The target is NrdR from Heyndrickxia coagulans, a transcriptional repressor of ribonucleotide reductase genes.

Target sequence, possibly a single domain: MEETPLIVVKKDGNREEFNREKILRGLIKACEKRPVSLDQLEKISMEIEKEIRRQGYTEVSSTLIGEMVMDRLSKVDEVAYVRFASVYRQFKDLNVFLDELKELLNKNA

Starting nanobody: EVQLVESGGGLVQAGESLRLSCAASGSISSFSEMGWYRQPPGKQREGVAAITSEGIKSYAESVKGRFAISKANAKNTVYLQMNSLRPEDTAVYYCKVWRFGGKYWGQGTQVTVSS

Structure prediction before any mutation:
């Protein structure tokens, strides 16, 4: 059986093959010392890949992947979400970051 | 609060073109990614095309070469140019916006392609 390759287009335009282990490593780092099991993180990484492939894309942005990770983390552990978002977005403006957090809190309330 | 308004849907004959637009309004001035999804009759919603704030474009294989996504940053608007339409493209087309793990959907616009 031939598997269709999935390409990730990074913010700088560089391309690399999709690697679920890279997503998992980011999840583990974000959840360090948080009450979130490795099994949960593996499930999240698998669900993200499954959804991307189900949608029919052969190329996806790293931005979309980051958003999907943040979506899942916001429902699992808010501290891990903030850790991931702060690294992923590399904010230059604290007010922009605070506005985004306020929207997340309204979504989860 | 984010509000999304789709427009440009309609009934066309196979081989013709349509242009969809999605305008984002409300309290949000920028997005991580905006895109289009569609739900064909009796099927699950599927991805069509997306564009990031940096201009990185993505397409589903089924529309590559026929559809083109673009954006107008000054208006928080994305466009989907749909060329060489086929009956299989018949669906409700939804605009979707991603911002910090939040996802926002439009109400959808019907596109019907007759043979």

The site spans helices, strands and loops, mainly between target R54 and E103. Numbering runs sequentially along each chain, without an antibody scheme, and every replacement is in the binder. All structures and binding outcomes here come from computation rather than measurement. The starting nanobody is the first working design.

## Candidate 1

Problem: Are I to M at position 56 and R to F at position 99 expected to enhance or reduce affinity?

Solution: They are expected to reduce it. In CDR2, M56 keeps the contact with target V9 and adds S61. In CDR3, R99 forms salt bridges with target E100 and E103, whereas F99 merely rests against E100. Losing that charge pairing probably outweighs the added contact. The working design stays.

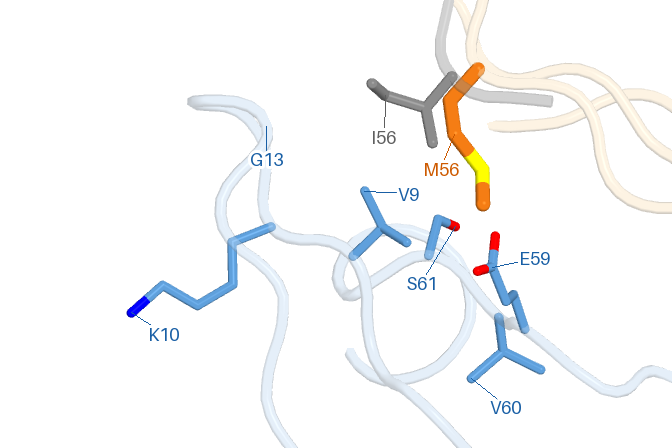
I to M at position 56 near target V9 and S61, with the old side chain gray, the new one orange and target residues blue. Each close-up shows one of several predicted models, with close polar atoms joined by dashes; the discussion ignores those that don't recur across predictions.

## Candidate 2

Problem: Do F to E at position 100 and G to S at position 101 impair binding?

Solution: Yes, predicted binding is severely impaired. Both CDR3 residues originally hydrogen-bond through their backbones to target E67, and F100 also lies among target M70, R89, F91 and E100. The variant has no reliable placement and is dropped. A carboxylate may suit this partly hydrophobic pocket poorly, and serine may crowd the loop.

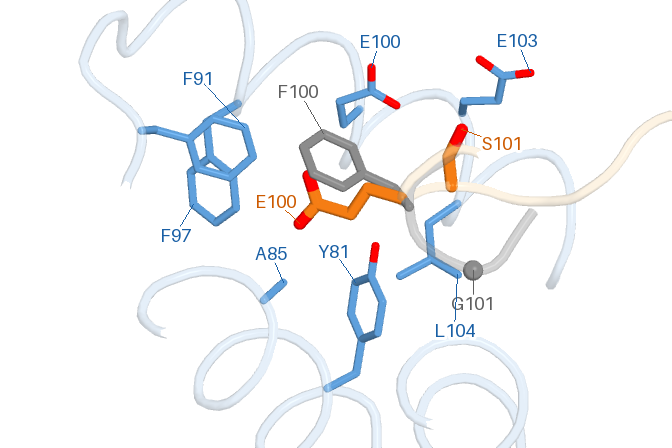
F to E at position 100 and G to S at position 101, overlaid on the earlier pose near target Y81, F91 and E100.

## Candidate 3

Problem: With F to W at position 100 and G to K at position 102, is the binder stronger or weaker?

Solution: Stronger, by prediction. W100 preserves the backbone hydrogen bonds to target E67 and Y81, and trades target M70 for A85 and F97. K102 replaces a glycine with little contact and sits near the like-charged target K107. The larger ring seems the likelier benefit, though neither replacement is isolated. Both enter the working design.

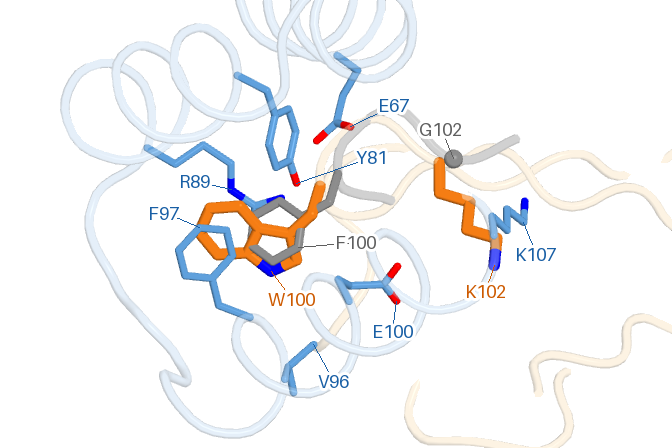
F to W at position 100 and G to K at position 102, with target R89, F97 and K107.

## Candidate 4

Problem: What happens to affinity with S to R at position 53 and G to T at position 101?

Solution: Predicted affinity falls sharply, and no dependable pose emerges. In the working design, which stays, S53 in CDR2 hydrogen-bonds to target K92 and G101 to target E67. Arginine could repel that lysine, while branched threonine could disturb the close backbone approach.

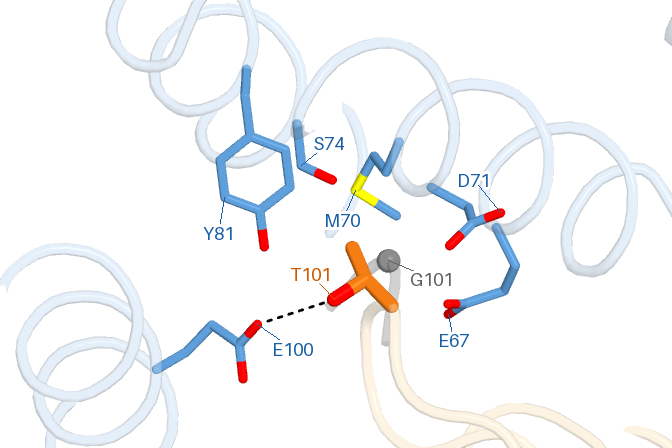
G to T at position 101, near target E67, M70 and D71.

## Candidate 5

Problem: Do S to D at position 32 and K to N at position 102 reduce affinity?

Solution: Yes, modelled affinity decreases. In CDR1, D32 gains a salt bridge with target R89 but swaps serine's hydrogen bond to target E67 for a like-charge encounter. N102 hydrogen-bonds to target K107, relieving an apparent repulsion. Placing an acid beside E67 may cost more than these gains return. Neither replacement is kept.

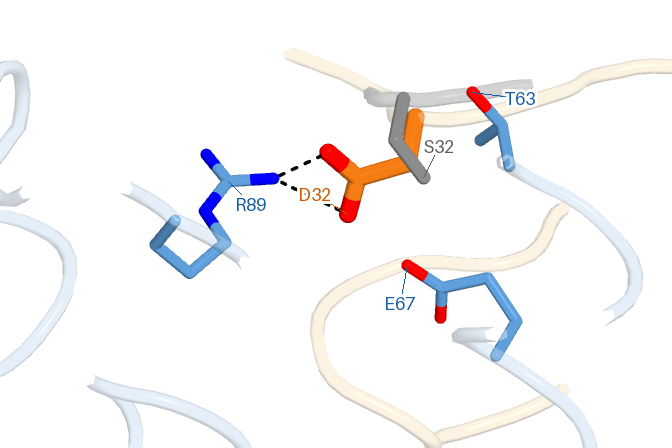
S to D at position 32, with target E67 and R89.

## Candidate 6

Problem: True or false: Y to F at position 59 and W to Y at position 100 change binding very little.

Solution: False; predicted binding improves. CDR2 position 59 only grazes the target with either ring. Y100 retains the backbone bonds, gives up target A85 and F91, reaches V96 and hydrogen-bonds to D93. A ring with a polar tip plausibly suits a pocket with a polar rim. Both replacements join the working design.

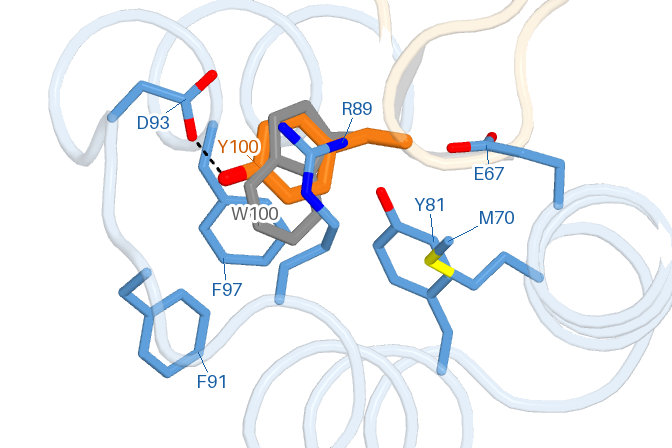
W to Y at position 100, with target R89, D93 and F97.

## Candidate 7

Problem: Are S to Y at position 32 and G to S at position 101 expected to enhance or reduce affinity?

Solution: They are expected to reduce it greatly. S32 and G101 both hydrogen-bond to target E67, and with both enlarged the binder cannot be placed reliably. Crowding around that glutamate is a possible cause. The working design stands.

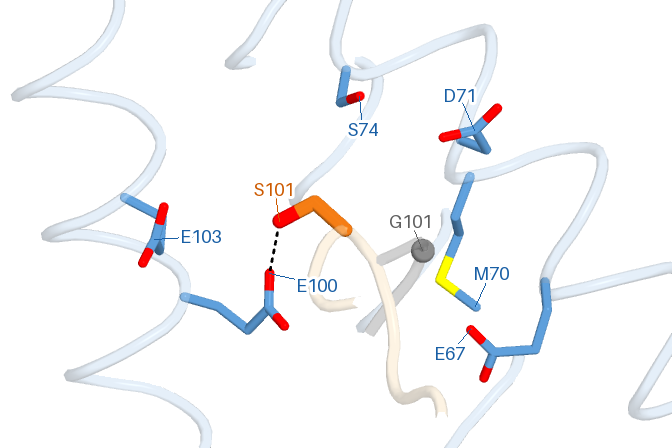
G to S at position 101, near target E67 and D71.

## Candidate 8

Problem: Do R to L at position 99 and Y to F at position 100 impair binding?

Solution: Yes, in the model. L99 touches target E100 but cannot reproduce arginine's salt bridge. F100 keeps most ring contacts but loses the hydrogen bond to target D93, and binder Y104 loses its bond to target E100. Nonpolar contact alone apparently falls short here, and the candidate is set aside.

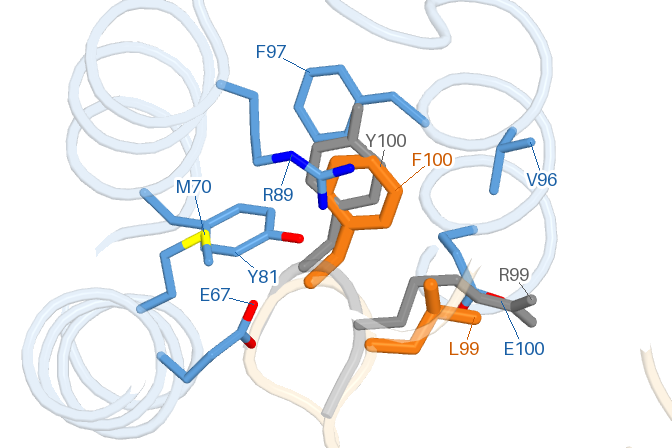
R to L at position 99 and Y to F at position 100, with target R89, V96 and E100.

## Candidate 9

Problem: With T to V at position 52 and R to K at position 99, is the binder stronger or weaker?

Solution: It is predicted to be much weaker. V52 in CDR2 meets target T63 as threonine does. K99 keeps its charge yet loses the salt bridge to target E100 and the contact with V96, while binder Y100 and Y104 also shed contacts. Arginine's reach and broad guanidinium group may matter beyond charge alone. Neither replacement is kept.

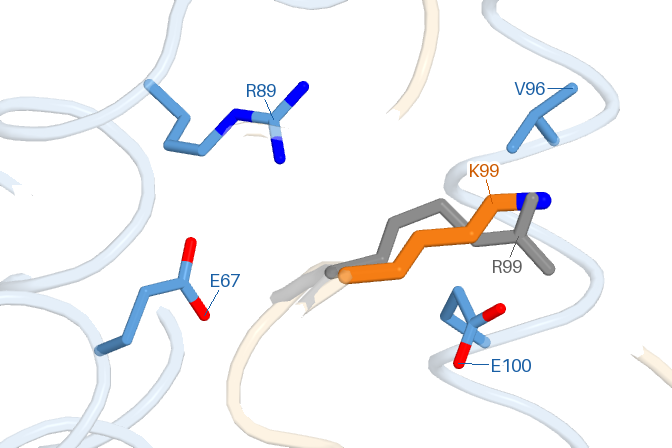
R to K at position 99, with target V96 and E100.

## Candidate 10

Problem: What happens to affinity with R to P at position 99 and Y to V at position 100?

Solution: Computed affinity drops steeply, leaving no trustworthy pose. The replacements remove the charge that pairs with target E100 and the ring lying against target V96 and F97. Proline may also distort CDR3. The working design is unchanged.

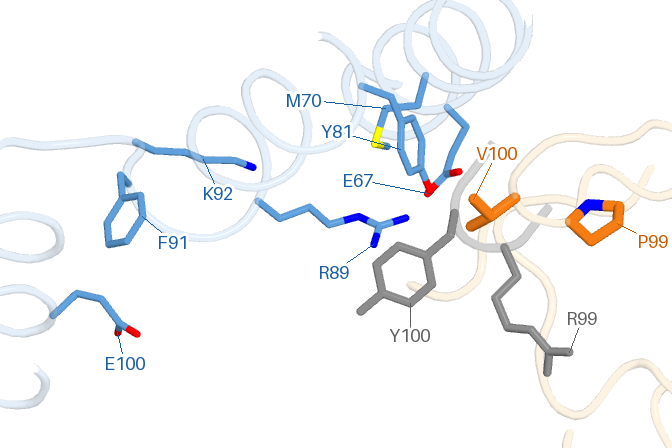
R to P at position 99 and Y to V at position 100, near target Y81, R89 and E100.

## Candidate 11

Problem: Do S to N at position 32 and S to Y at position 58 reduce affinity?

Solution: No, predicted affinity increases. N32 keeps the hydrogen bond to target E67 and also touches R89. In CDR2, S58 reaches only target Y57, whereas Y58 additionally covers the E59, V60 and S61 strand and helical L64. The ring probably fills space that serine leaves open. Both replacements enter the working design.

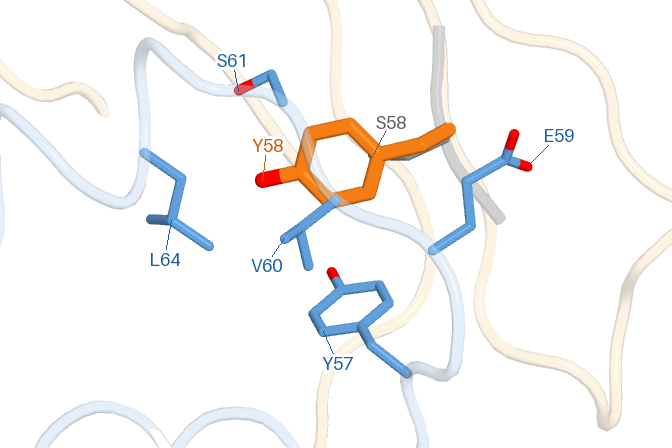
S to Y at position 58, with target Y57, V60 and L64.

## Candidate 12

Problem: True or false: E to S at position 54 and Y to F at position 58 change binding very little.

Solution: False; predicted binding deteriorates badly, and the pose becomes uncertain. Binder E54 in CDR2 lies against target K11 and forms salt bridges with R89 and K92. Serine removes that charge, likely a greater loss than the hydroxyl at position 58. The working design stays.

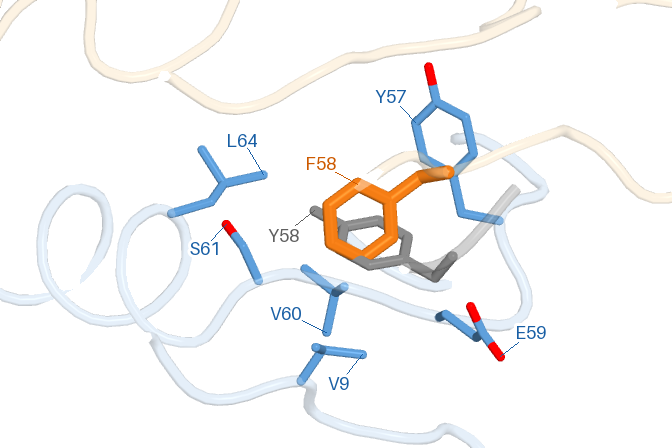
Y to F at position 58, near target Y57, V60 and S61.

## Candidate 13

Problem: Are Y to R at position 100 and G to T at position 101 expected to enhance or reduce affinity?

Solution: A large reduction is expected, with no credible placement. In the working design, which is retained, Y100 nestles among target F91, V96 and F97 and hydrogen-bonds to the K92 backbone. Arginine puts charge into that pocket, and threonine may hinder the backbone bond to target E67.

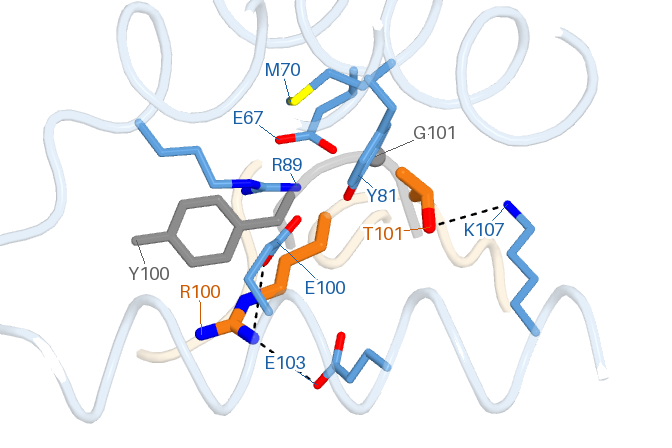
Y to R at position 100 and G to T at position 101, near target E67, R89 and E100.

## Candidate 14

Problem: Do N to S at position 32 and Y to F at position 104 impair binding?

Solution: No, predicted binding stays about level. S32 still hydrogen-bonds to target E67, though it loses contact with R89. F104 in CDR3 gives up the hydrogen bond to target E100. Both lost contacts appear dispensable, suggesting that Y58 supplies most of candidate 11's gain. The working design remains.

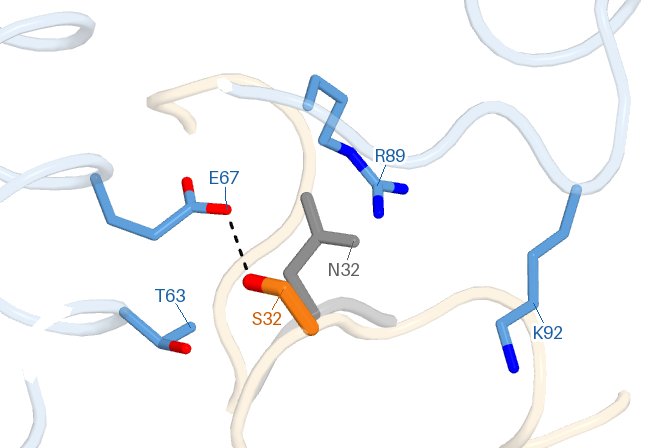
N to S at position 32, with target E67 and R89.

## Candidate 15

Problem: With R to P at position 99 and G to K at position 101, is the binder stronger or weaker?

Solution: Far weaker, by prediction, with no settled pose. Proline forfeits the salt bridge to target E100. Lysine might seem suited to nearby target E67 and D71, but this position bonds through its backbone and may lack room for a side chain. The candidate is dropped.

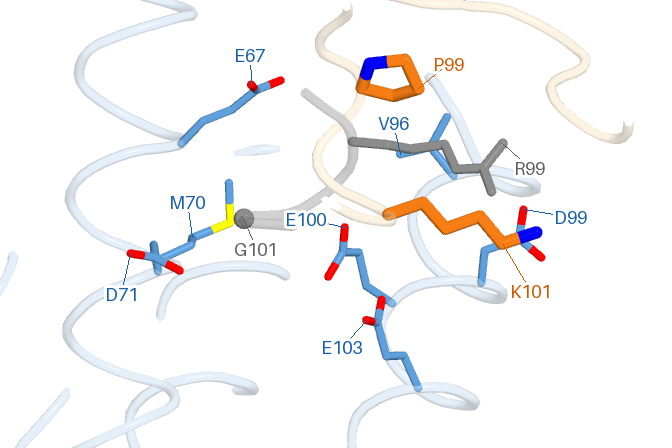
R to P at position 99 and G to K at position 101, near target E67, D71 and E100.

## Candidate 16

Problem: What happens to affinity with Y to F at position 58 and Y to L at position 100?

Solution: Predicted affinity falls. F58 gains target V9 but leaves Y57 and L64. L100 preserves the backbone bonds and hydrophobic contacts, adding target M70, but loses the bond to the target K92 backbone. Either missing tyrosine could explain the decline, and both stay in the working design. Since F58 permits a pose here, suspicion in candidate 12 shifts further toward position 54.

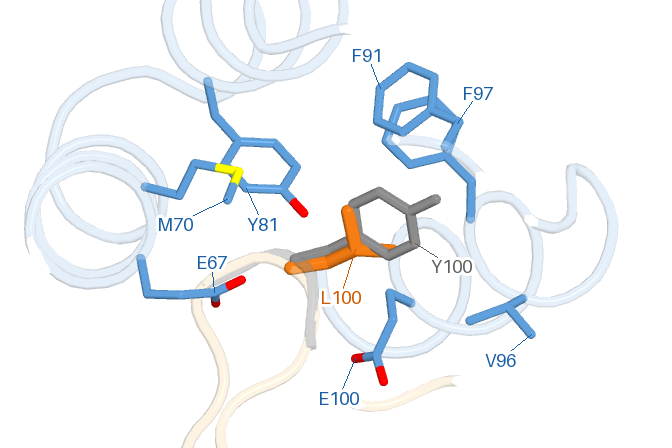
Y to L at position 100, with target M70, F91 and F97.

## Candidate 17

Problem: Do Y to G at position 100 and K to T at position 103 reduce affinity?

Solution: Yes, modelled affinity decreases greatly. G100 makes no lasting target contact. In CDR3, T103 exchanges lysine's salt bridge with target D71 for a hydrogen bond to E67, and binder N32 loses its contacts. Without these anchors the interface seems to shift. Neither replacement is kept.

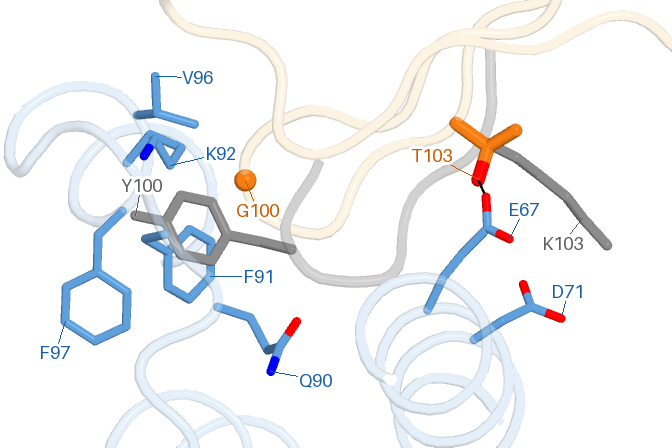
Y to G at position 100 and K to T at position 103, with target E67, D71 and F91.

## Candidate 18

Problem: True or false: E to Y at position 33 and E to T at position 54 change binding very little.

Solution: False; predicted binding worsens drastically, and the placement is unreliable. Binder E33 in CDR1 hydrogen-bonds to target S61 beside L64, where a ring may not fit. T54 again removes the charge facing target R89 and K92. Either could be responsible, and the working design keeps both glutamates.

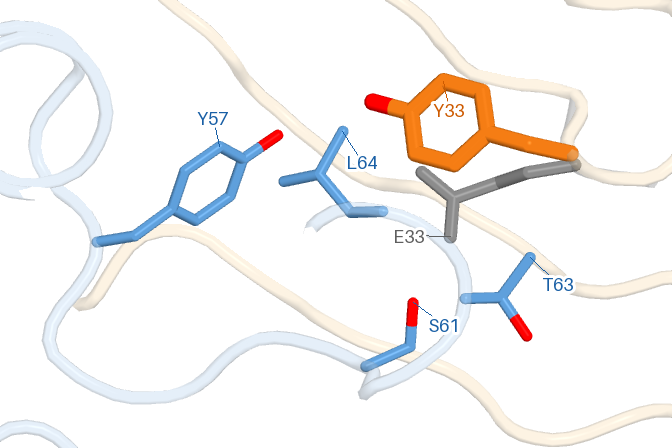
E to Y at position 33, overlaid on the earlier pose near target S61 and L64.

## Candidate 19

Problem: Are Y to F at position 58 and Y to S at position 100 expected to enhance or reduce affinity?

Solution: They are expected to reduce it greatly, so neither is kept. F58 sits as in candidate 16, which differs only in having leucine at position 100 and suffers less. S100 retains the backbone bonds to target E67 and Y81 but none of the pocket contacts. Hydrophobic bulk therefore appears to matter beyond those bonds.

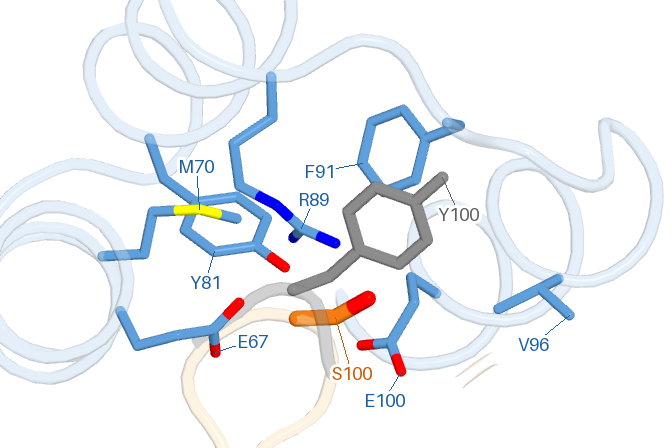
Y to S at position 100, with target E67, Y81 and F91.

## What the target favors

The best design is candidate 11, predicted to bind far better than the start. It carries forward N32, Y58, F59, Y100 and K102.

Final sequence: EVQLVESGGGLVQAGESLRLSCAASGSISSFNEMGWYRQPPGKQREGVAAITSEGIKYFAESVKGRFAISKANAKNTVYLQMNSLRPEDTAVYYCKVWRYGKKYWGQGTQVTVSS

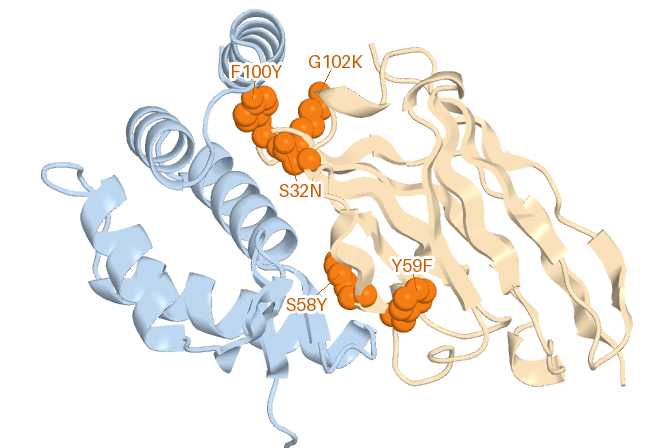
The final complex, with the target pale blue, the binder pale orange and side chains that differ from the start as orange spheres.

In CDR3, the predictions favor a large hydrophobic side chain at position 100, preferably tyrosine, which fills the pocket at target F91, V96 and F97 and bonds to its rim. They favor R99 opposite target E100 and G101 against target E67. Every replacement of that glycine accompanies a lost pose, although none is tested alone. Binder K103 pairs with target D71, and the unvaried W98 lies along the same helix.

Elsewhere, the predictions favor Y58 across the target strand, E54 facing target R89 and K92, E33 beside target S61, and a small, neutral hydrogen-bonding residue at position 32. They disfavor small or charged residues at position 100, any side chain at 101, an acid at 32, and giving up R99 or E54. Because the replacements come in pairs, most of these preferences remain inferences.